Scientist: The target is an HPt domain-containing protein from the Bacteroidota/Chlorobiota group, and the binder is a nanobody.

Target sequence: MKTPYNYKFINTEYLYGVSENNDFLKKIFSLFKEQVQTLKKELPEFLNTKNYEDLAELIHKAKSSISIFGMTEQAESLKLLEKDIRNSLNPETYKDRIFDFISDCENAVSEIKILENTLS

Starting nanobody: QVQLVESGGGLVQAGGSLRLSCAVSGRTLSDFNMGWFRQAPGKEREFVAGILWAFDYTYVADSAKGRFTISRDNAKNSVYLQMDSLKPEDTALYYCAAVPAGRIGGAGRPSGYDYWGQGTQVTVSS

Predicted complex (target, then binder):
Amino acid sequence: MKTPYNYKFINTEYLYGVSENNDFLKKIFSLFKEQVQTLKKELPEFLNTKNYEDLAELIHKAKSSISIFGMTEQAESLKLLEKDIRNSLNPETYKDRIFDFISDCENAVSEIKILENTLS
Amino acid sequence: QVQLVESGGGLVQAGGSLRLSCAVSGRTLSDFNMGWFRQAPGKEREFVAGILWAFDYTYVADSAKGRFTISRDNAKNSVYLQMDSLKPEDTALYYCAAVPAGRIGGAGRPSGYDYWGQGTQVTVSS
């Protein structure tokens, strides 16, 4: 079924190609929305306290989560960020990269809410 | 190169328990979403349980709900299937399967998984 909304952050064809079970998809959507709230709180906290081990671990988890939604450009950006953090490279760039990612996640959640309304 | 090795199968009486293990080598467990499948003689391979890395989310086939639990131990790079209240119809060859963590395993279909173990036999006698 074709949706009228032009999705810019999530890949709806990828999602439907992976699962046709709407209840499972809705559960995955719910888990992602909860994770974005955690990311918005904890990514800045770990950055500000220079807790780079926990920062890299959370970024690794987030990368896997957004990949499920077909957010391949953001996943590649997180891969590079995780590598820099684990190697103590380019720390002056982390803040902008993290907040850009958080913004993309918020936009993805907005699109997920639109997509949820089409599942029934 | 990624390898999955199952262990813990065997013969058990109905009502009994077994714990299956799947040791992952070549890559870290955090790179994968993991699943357990089984295949009884003359039947197609069917989904039993899965775990999504990113969400720590476990899900179990209806036939196994309340009886089987999937878990992981990152330090041992291993995934487990605890099977309780076993029935003769649980008799099968049990497989561990993996897919990169950015993918869901095709709604529990075998074709949605990239890596497979060779299986461990579970036989439940009445």

How does it sit?

Colleague: All structures and binding outcomes here are computed predictions, not measurements. With each chain numbered sequentially, the nanobody's CDR2 loop lies against target helices. Its Ala54 touches Ser64 and Ser65 and makes a backbone hydrogen bond to Gln35. Its Phe55 rests on Leu31, Phe32, Gln35, Ser65 and Ile68, its Tyr57 on Phe24, Lys27 and Leu31, and its Tyr59 on Phe24.

In CDR3, Gly102 hydrogen-bonds through its backbone to the target's Tyr14 and Ile68. Ile104 packs against the target's Val18, Phe24 and Ile68, and Ala107 shares a backbone hydrogen bond with that same Val18.

Scientist: Is the F55S+A107Q design predicted to lose affinity for the target?

Colleague: Yes, a great deal, and no reliable pose emerges. Serine is too small and polar to cover the target's Leu31, Phe32 and Ile68 as Phe55 does. Glutamine adds bulk where Ala107 approaches the target's Val18. Either change could be responsible, so the parent sequence stays.

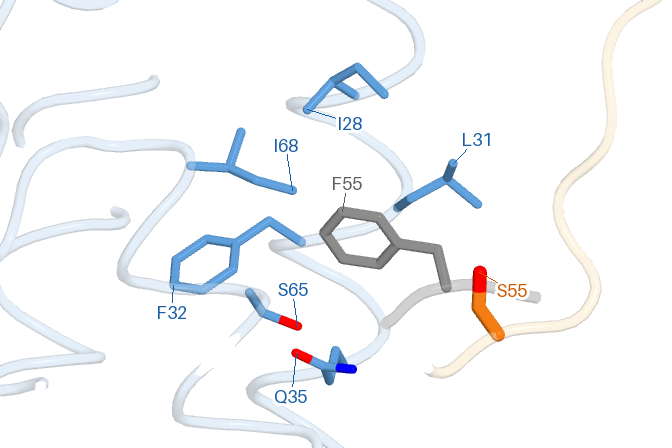
F55S, laid onto the earlier pose by target Ile28, Leu31, Phe32, Gln35, Ser65 and Ile68, with the old side chain gray, the new one orange and target residues blue. Each close-up shows one of several predicted models, with close polar atoms joined by dashes; the text follows the consensus of the predictions, so the two can differ.

Scientist: Does A101Y+G102M retain less predicted affinity than the parent sequence?

Colleague: Yes, it retains less. In CDR3, Ala101 only grazes the target's Ser64 and Ile68, whereas tyrosine lies against Lys63 and Ser64. Met102 reaches the target's Ala75, but glycine's backbone bonds to Tyr14 and Ile68 are gone. The binder's Phe55 and Tyr57 gain Ile28 while its Ile104 leaves Phe24, suggesting that the added bulk shifts the fit.

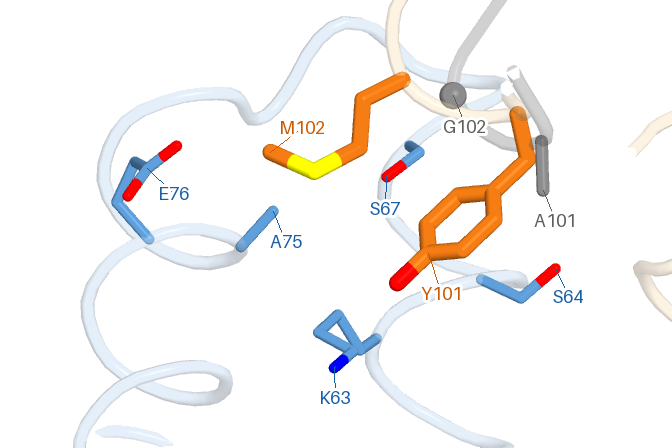
A101Y+G102M near target Lys63, Ser64, Ser67 and Ala75, with the old binder laid onto the new pose.

Scientist: What is the expected binding outcome of Y57R+A107L?

Colleague: Probably much weaker binding, with no dependable pose. Arginine replaces the ring lying on the target's Phe24, Lys27 and Leu31, and would bring a positive charge near that lysine. Leucine might crowd the backbone bond from position 107 to the target's Val18. Their effects can't be separated.

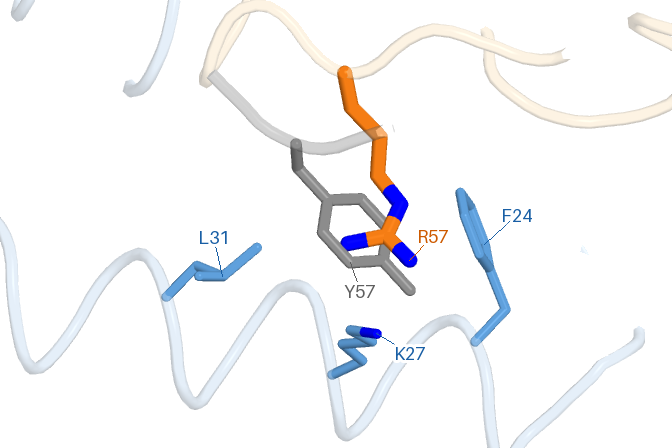
Y57R beside target Phe24, Lys27 and Leu31.

Scientist: Is predicted binding impaired by W53R?

Colleague: Yes, it's impaired. Trp53 in CDR2 brushes the target's His60 and Ser64. Arginine settles against Ser64, and the binder's Ala54 and Tyr57 pick up Ile68 and Ile28 respectively, but its Ala107 loses the bond to Val18. A flexible, charged chain may suit this spot less than a ring.

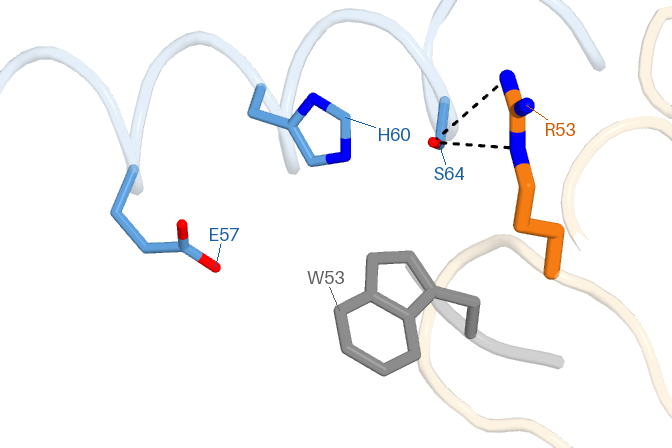
W53R near target Glu57, His60 and Ser64.

Scientist: Does the A101H design lose predicted affinity?

Colleague: Yes, affinity drops. Histidine presses on the target's Ser64, which alanine hardly reaches. Although the binder's Ala107 now packs on Val18, its Ile104 comes away from Val18, Phe24 and Ile68. I infer that a larger residue at 101 displaces CDR3 from its hydrophobic footing.

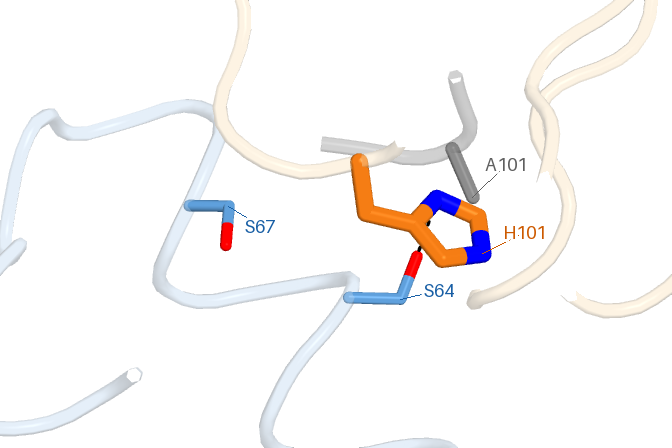
A101H beside target Ser64 and Ser67.

Scientist: Is G108H expected to hold less affinity than the parent sequence?

Colleague: No, it holds more. Gly108 in CDR3 has no lasting target contact, while histidine lays its ring against the target's Phe24. That packing seems to outweigh the binder's loss of the Ile104 contact with Phe24 and the Ala107 bond to Val18. This design becomes the parent sequence.

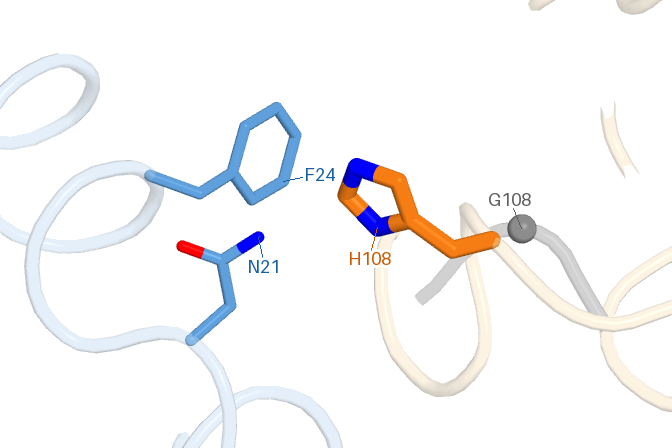
G108H near target Asn21 and Phe24.

Scientist: What binding outcome is expected from A54L+G102R?

Colleague: Probably sharply diminished binding, and the pose becomes uncertain. Ala54 fits against the target's Ser64 and Ser65 while bonding to Gln35, and Gly102 brings its backbone up to Tyr14 and Ile68. Larger side chains could obstruct either close approach, though the pair doesn't tell us which matters more.

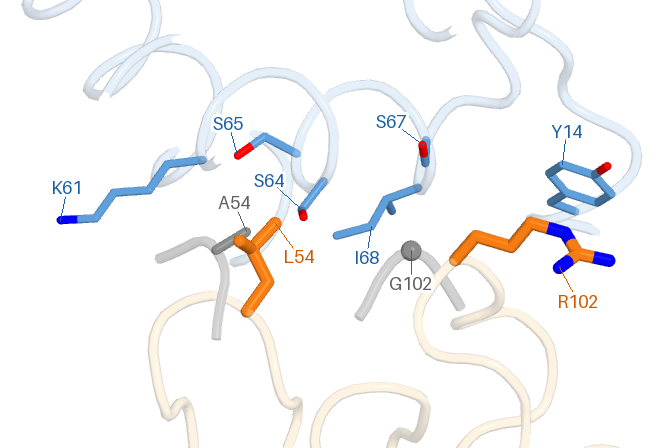
A54L+G102R among target Tyr14, Lys61, Ser64, Ser65, Ser67 and Ile68.

Scientist: Does G105K impair binding in the prediction?

Colleague: No, it's preserved. Gly105 in CDR3 skims the target's Gly17 and Val18, and lysine rests on Gly17. Two features of the current parent sequence disappear: binder Leu52 packing on target Ile28, and the salt bridge from binder Arg109 to target Glu20. With no net benefit, the change isn't kept.

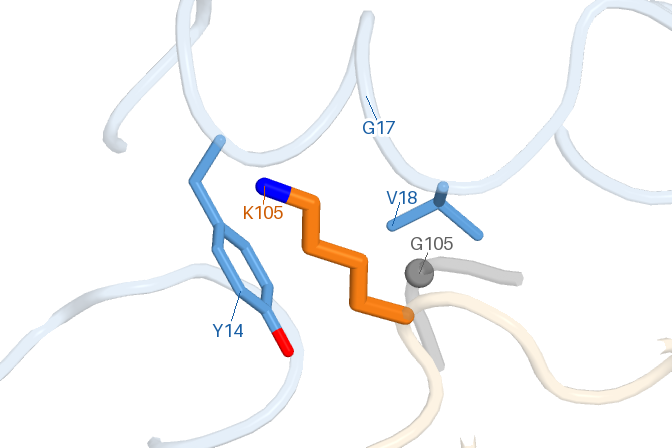
G105K near target Tyr14, Gly17 and Val18.

Scientist: Does A101P lose affinity in the model?

Colleague: Yes, affinity is lost. Proline contacts the target's Ser64 more firmly than alanine, and the binder's Ala107 regains its bond to Val18. However, its Ala54 and Phe55 lose Gln35, and its Gly102 loses the bond to Ile68. As with tyrosine and histidine, pressing on Ser64 from here seems to unsettle contacts elsewhere.

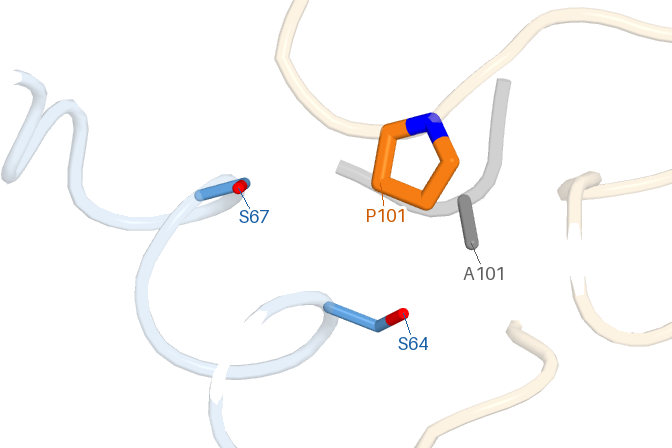
A101P beside target Ser64 and Ser67.

Scientist: Does F55R retain less computed affinity than the parent sequence?

Colleague: Yes, far less, with no trustworthy pose. Phe55 now nestles among the target's Ile28, Leu31, Phe32, Gln35, Ser65 and Ile68. Burying a charge in that largely hydrophobic site would be costly. This single change supports what the earlier serine design could only suggest, that the site needs a large nonpolar group.

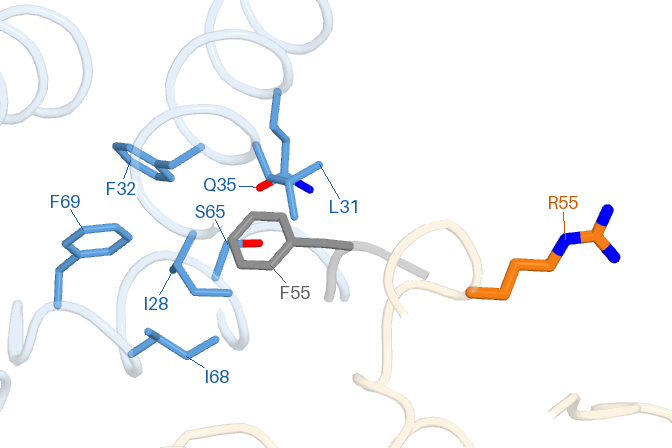
F55R, laid onto the earlier pose among target Ile28, Leu31, Phe32, Gln35, Ser65, Ile68 and Phe69.

Scientist: What is the expected outcome of L52I?

Colleague: Probably improved binding. Leu52 in CDR2 touches the target's Ile28, whereas isoleucine touches Phe24. The two side chains are equally large and both hydrophobic, so the advantage presumably comes from shape, with branching nearer the backbone. L52I joins G108H in the parent sequence.

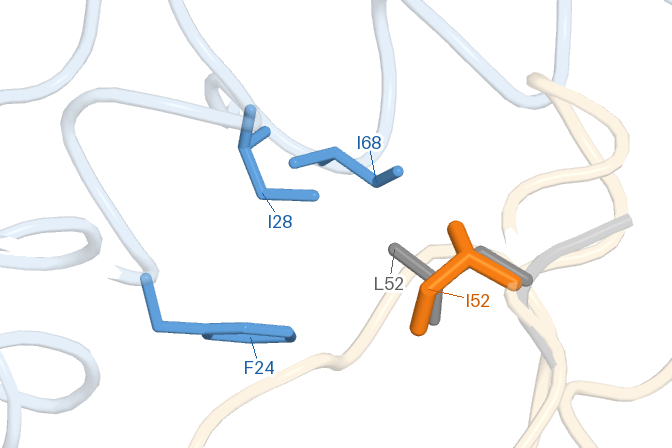
L52I near target Phe24, Ile28 and Ile68.

Scientist: Is modelled binding impaired by W53Y+A107V?

Colleague: Not at all; it's enhanced. Where tryptophan makes only glancing contact, Tyr53 packs against the target's His60, Lys61 and Ser64. Val107 keeps the contact that alanine has by now with the target's Phe24, and Ser30 in CDR1 gains a backbone hydrogen bond to His60. A smaller ring with a hydroxyl may suit that polar surface, but valine could contribute too. Both changes are carried forward.

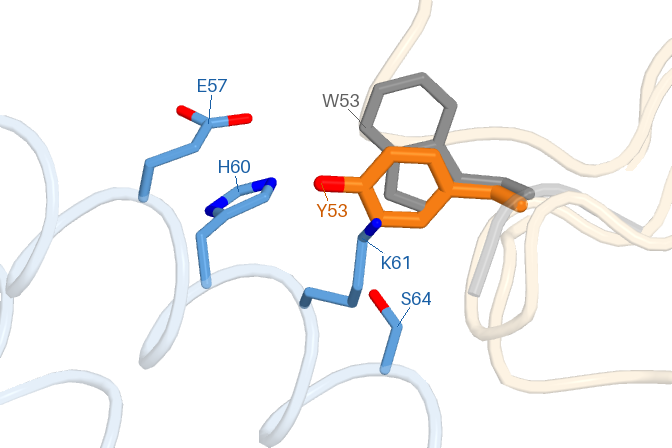
W53Y beside target Glu57, His60, Lys61 and Ser64.

Scientist: Is the R109L design predicted to lose affinity?

Colleague: No, affinity is preserved. Arg109 in CDR3 forms a salt bridge with the target's Glu20, and leucine finds no stable partner. The binder's Asp31 gains a hydrogen bond to His60. That may compensate, or a bridge to a target loop may be worth little in water. The parent sequence keeps arginine.

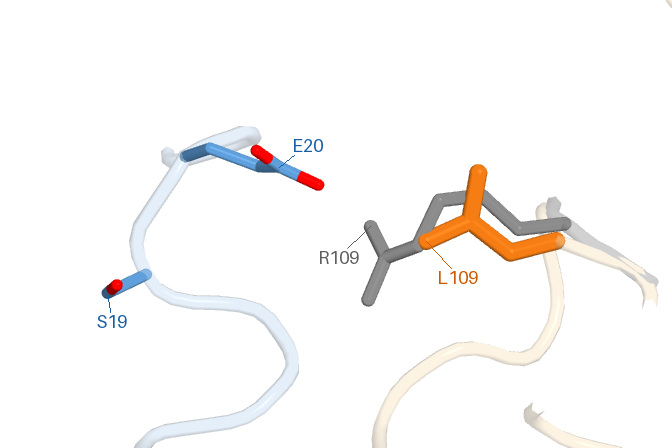
R109L near target Ser19 and Glu20.

Scientist: Is I104M expected to retain less affinity than the parent sequence?

Colleague: Yes, it retains less. Methionine keeps isoleucine's contacts with the target's Val18, Ile28 and Ile68 and adds Phe24, but the binder's Ile52 loses Phe24. The bond from binder Asp31 to His60 also appears. Perhaps the longer, more flexible chain competes with Ile52, so touching more of the target needn't mean a better fit.

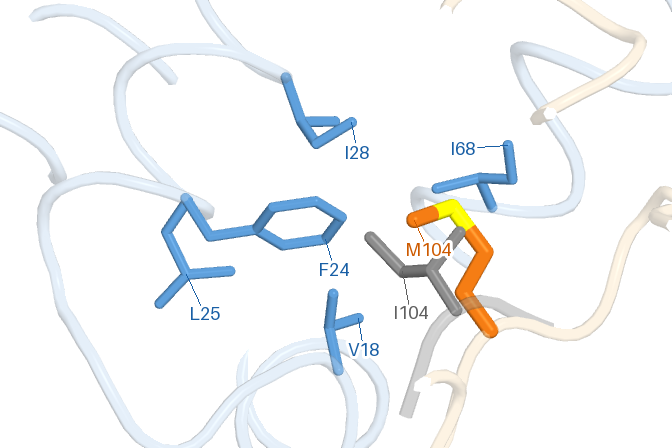
I104M among target Val18, Phe24, Leu25, Ile28 and Ile68.

Scientist: What binding would you expect from P100S+R109L?

Colleague: Probably unchanged binding. Neither proline nor serine at CDR3 position 100 holds on to the target, and Leu109 again gives up the bridge to Glu20. The binder's Gly102 recovers its backbone bond to Ile68, which the current parent sequence lacks, without an overall gain. Neither change is adopted.

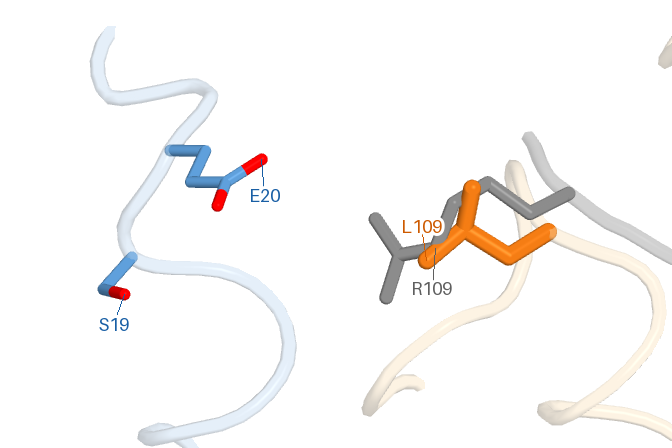
R109L, from the P100S+R109L design, near target Ser19 and Glu20.

Scientist: Does V99M impair predicted binding?

Colleague: No, it's preserved. Position 99 in CDR3 makes no persistent target contact as either valine or methionine, which may explain the tolerance. The bond from binder Gly102 to target Ile68 returns here too, and the parent sequence stays as it is.

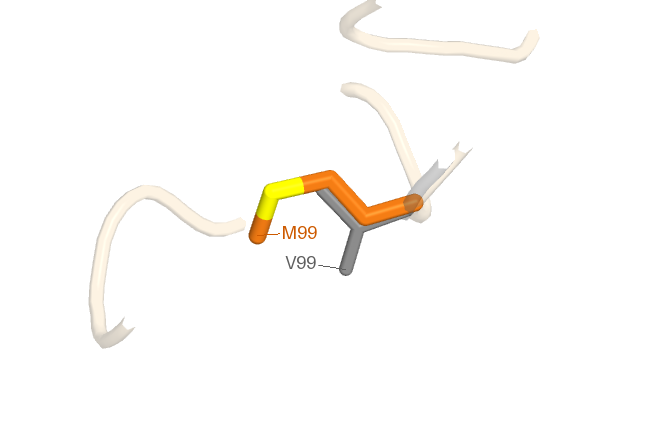
V99M, with no target residue close enough to draw.

Scientist: Does combining them as V99M+R109L lose predicted affinity?

Colleague: No, it stays about level. Met99 remains clear of the target, Leu109 drops the Glu20 bridge, and the binder's Gly102 bonds to Ile68. Changes that are neutral separately are neutral together here, and the pair isn't kept.

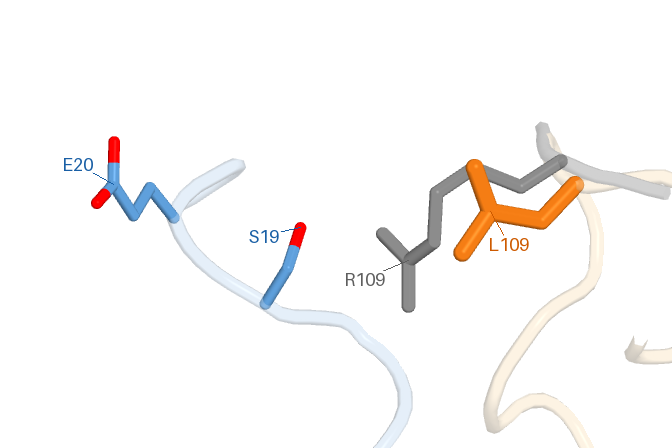
R109L, from the V99M+R109L design, near target Ser19 and Glu20.

Scientist: Does Y57Q hold less modelled affinity than the parent sequence?

Colleague: Yes, it holds less. Tyr57 spans the target's Phe24, Lys27 and Leu31, but glutamine reaches only Leu31. The binder's Arg109 also loses Glu20, while its Asp31 bonds to His60. The missing ring is the likely cost, consistent with the earlier design carrying arginine here.

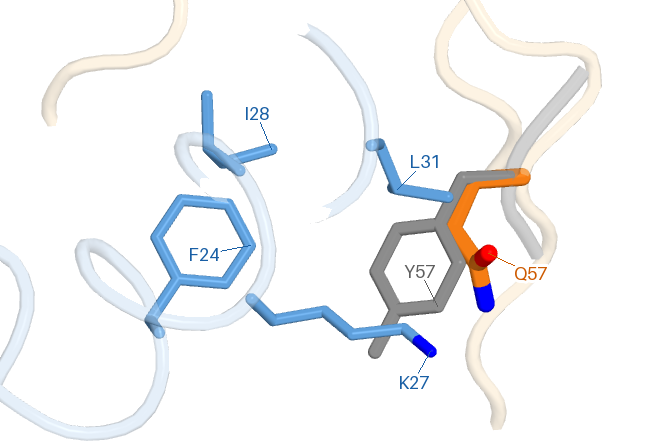
Y57Q beside target Phe24, Lys27, Ile28 and Leu31.

Scientist: Which design comes out best overall?

Colleague: The one carrying L52I+W53Y+A107V+G108H. It is predicted to bind far better than the starting nanobody, with a confidently modelled interface.

Final nanobody: QVQLVESGGGLVQAGGSLRLSCAVSGRTLSDFNMGWFRQAPGKEREFVAGIIYAFDYTYVADSAKGRFTISRDNAKNSVYLQMDSLKPEDTALYYCAAVPAGRIGGVHRPSGYDYWGQGTQVTVSS

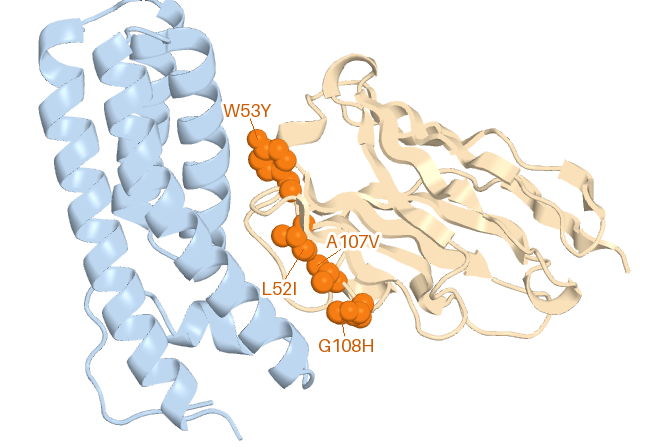
The whole final complex, with the target pale blue, the binder pale orange and side chains that differ from the start as orange spheres.

Scientist: So what does this target want from a binder?

Colleague: The predictions favor close-fitting hydrophobic coverage of its helices. That means an aromatic residue at binder position 55 for the site around target Leu31, Phe32 and Ile68, and another at 57 across Phe24, Lys27 and Leu31. The binder's Ile52, Tyr59, Val107 and His108 also gather around Phe24, and isoleucine is preferred over methionine at 104.

On the polar side, they favor binder Tyr53 against target His60, Lys61 and Ser64, though its benefit is seen only alongside Val107. Binder Ser30 bonds to His60 there, and Asp56 forms a salt bridge with Lys61, but neither is tested by a change. Binder positions 99, 100, 105 and 109 tolerate the replacements tried.

The predictions argue against arginine at 53 and against swapping the rings at 55 or 57 for polar or charged side chains. They favor keeping alanine at 101 and, on the weaker evidence of paired changes, avoiding bulk at Ala54 and Gly102, where the binder's own backbone bonds to the target.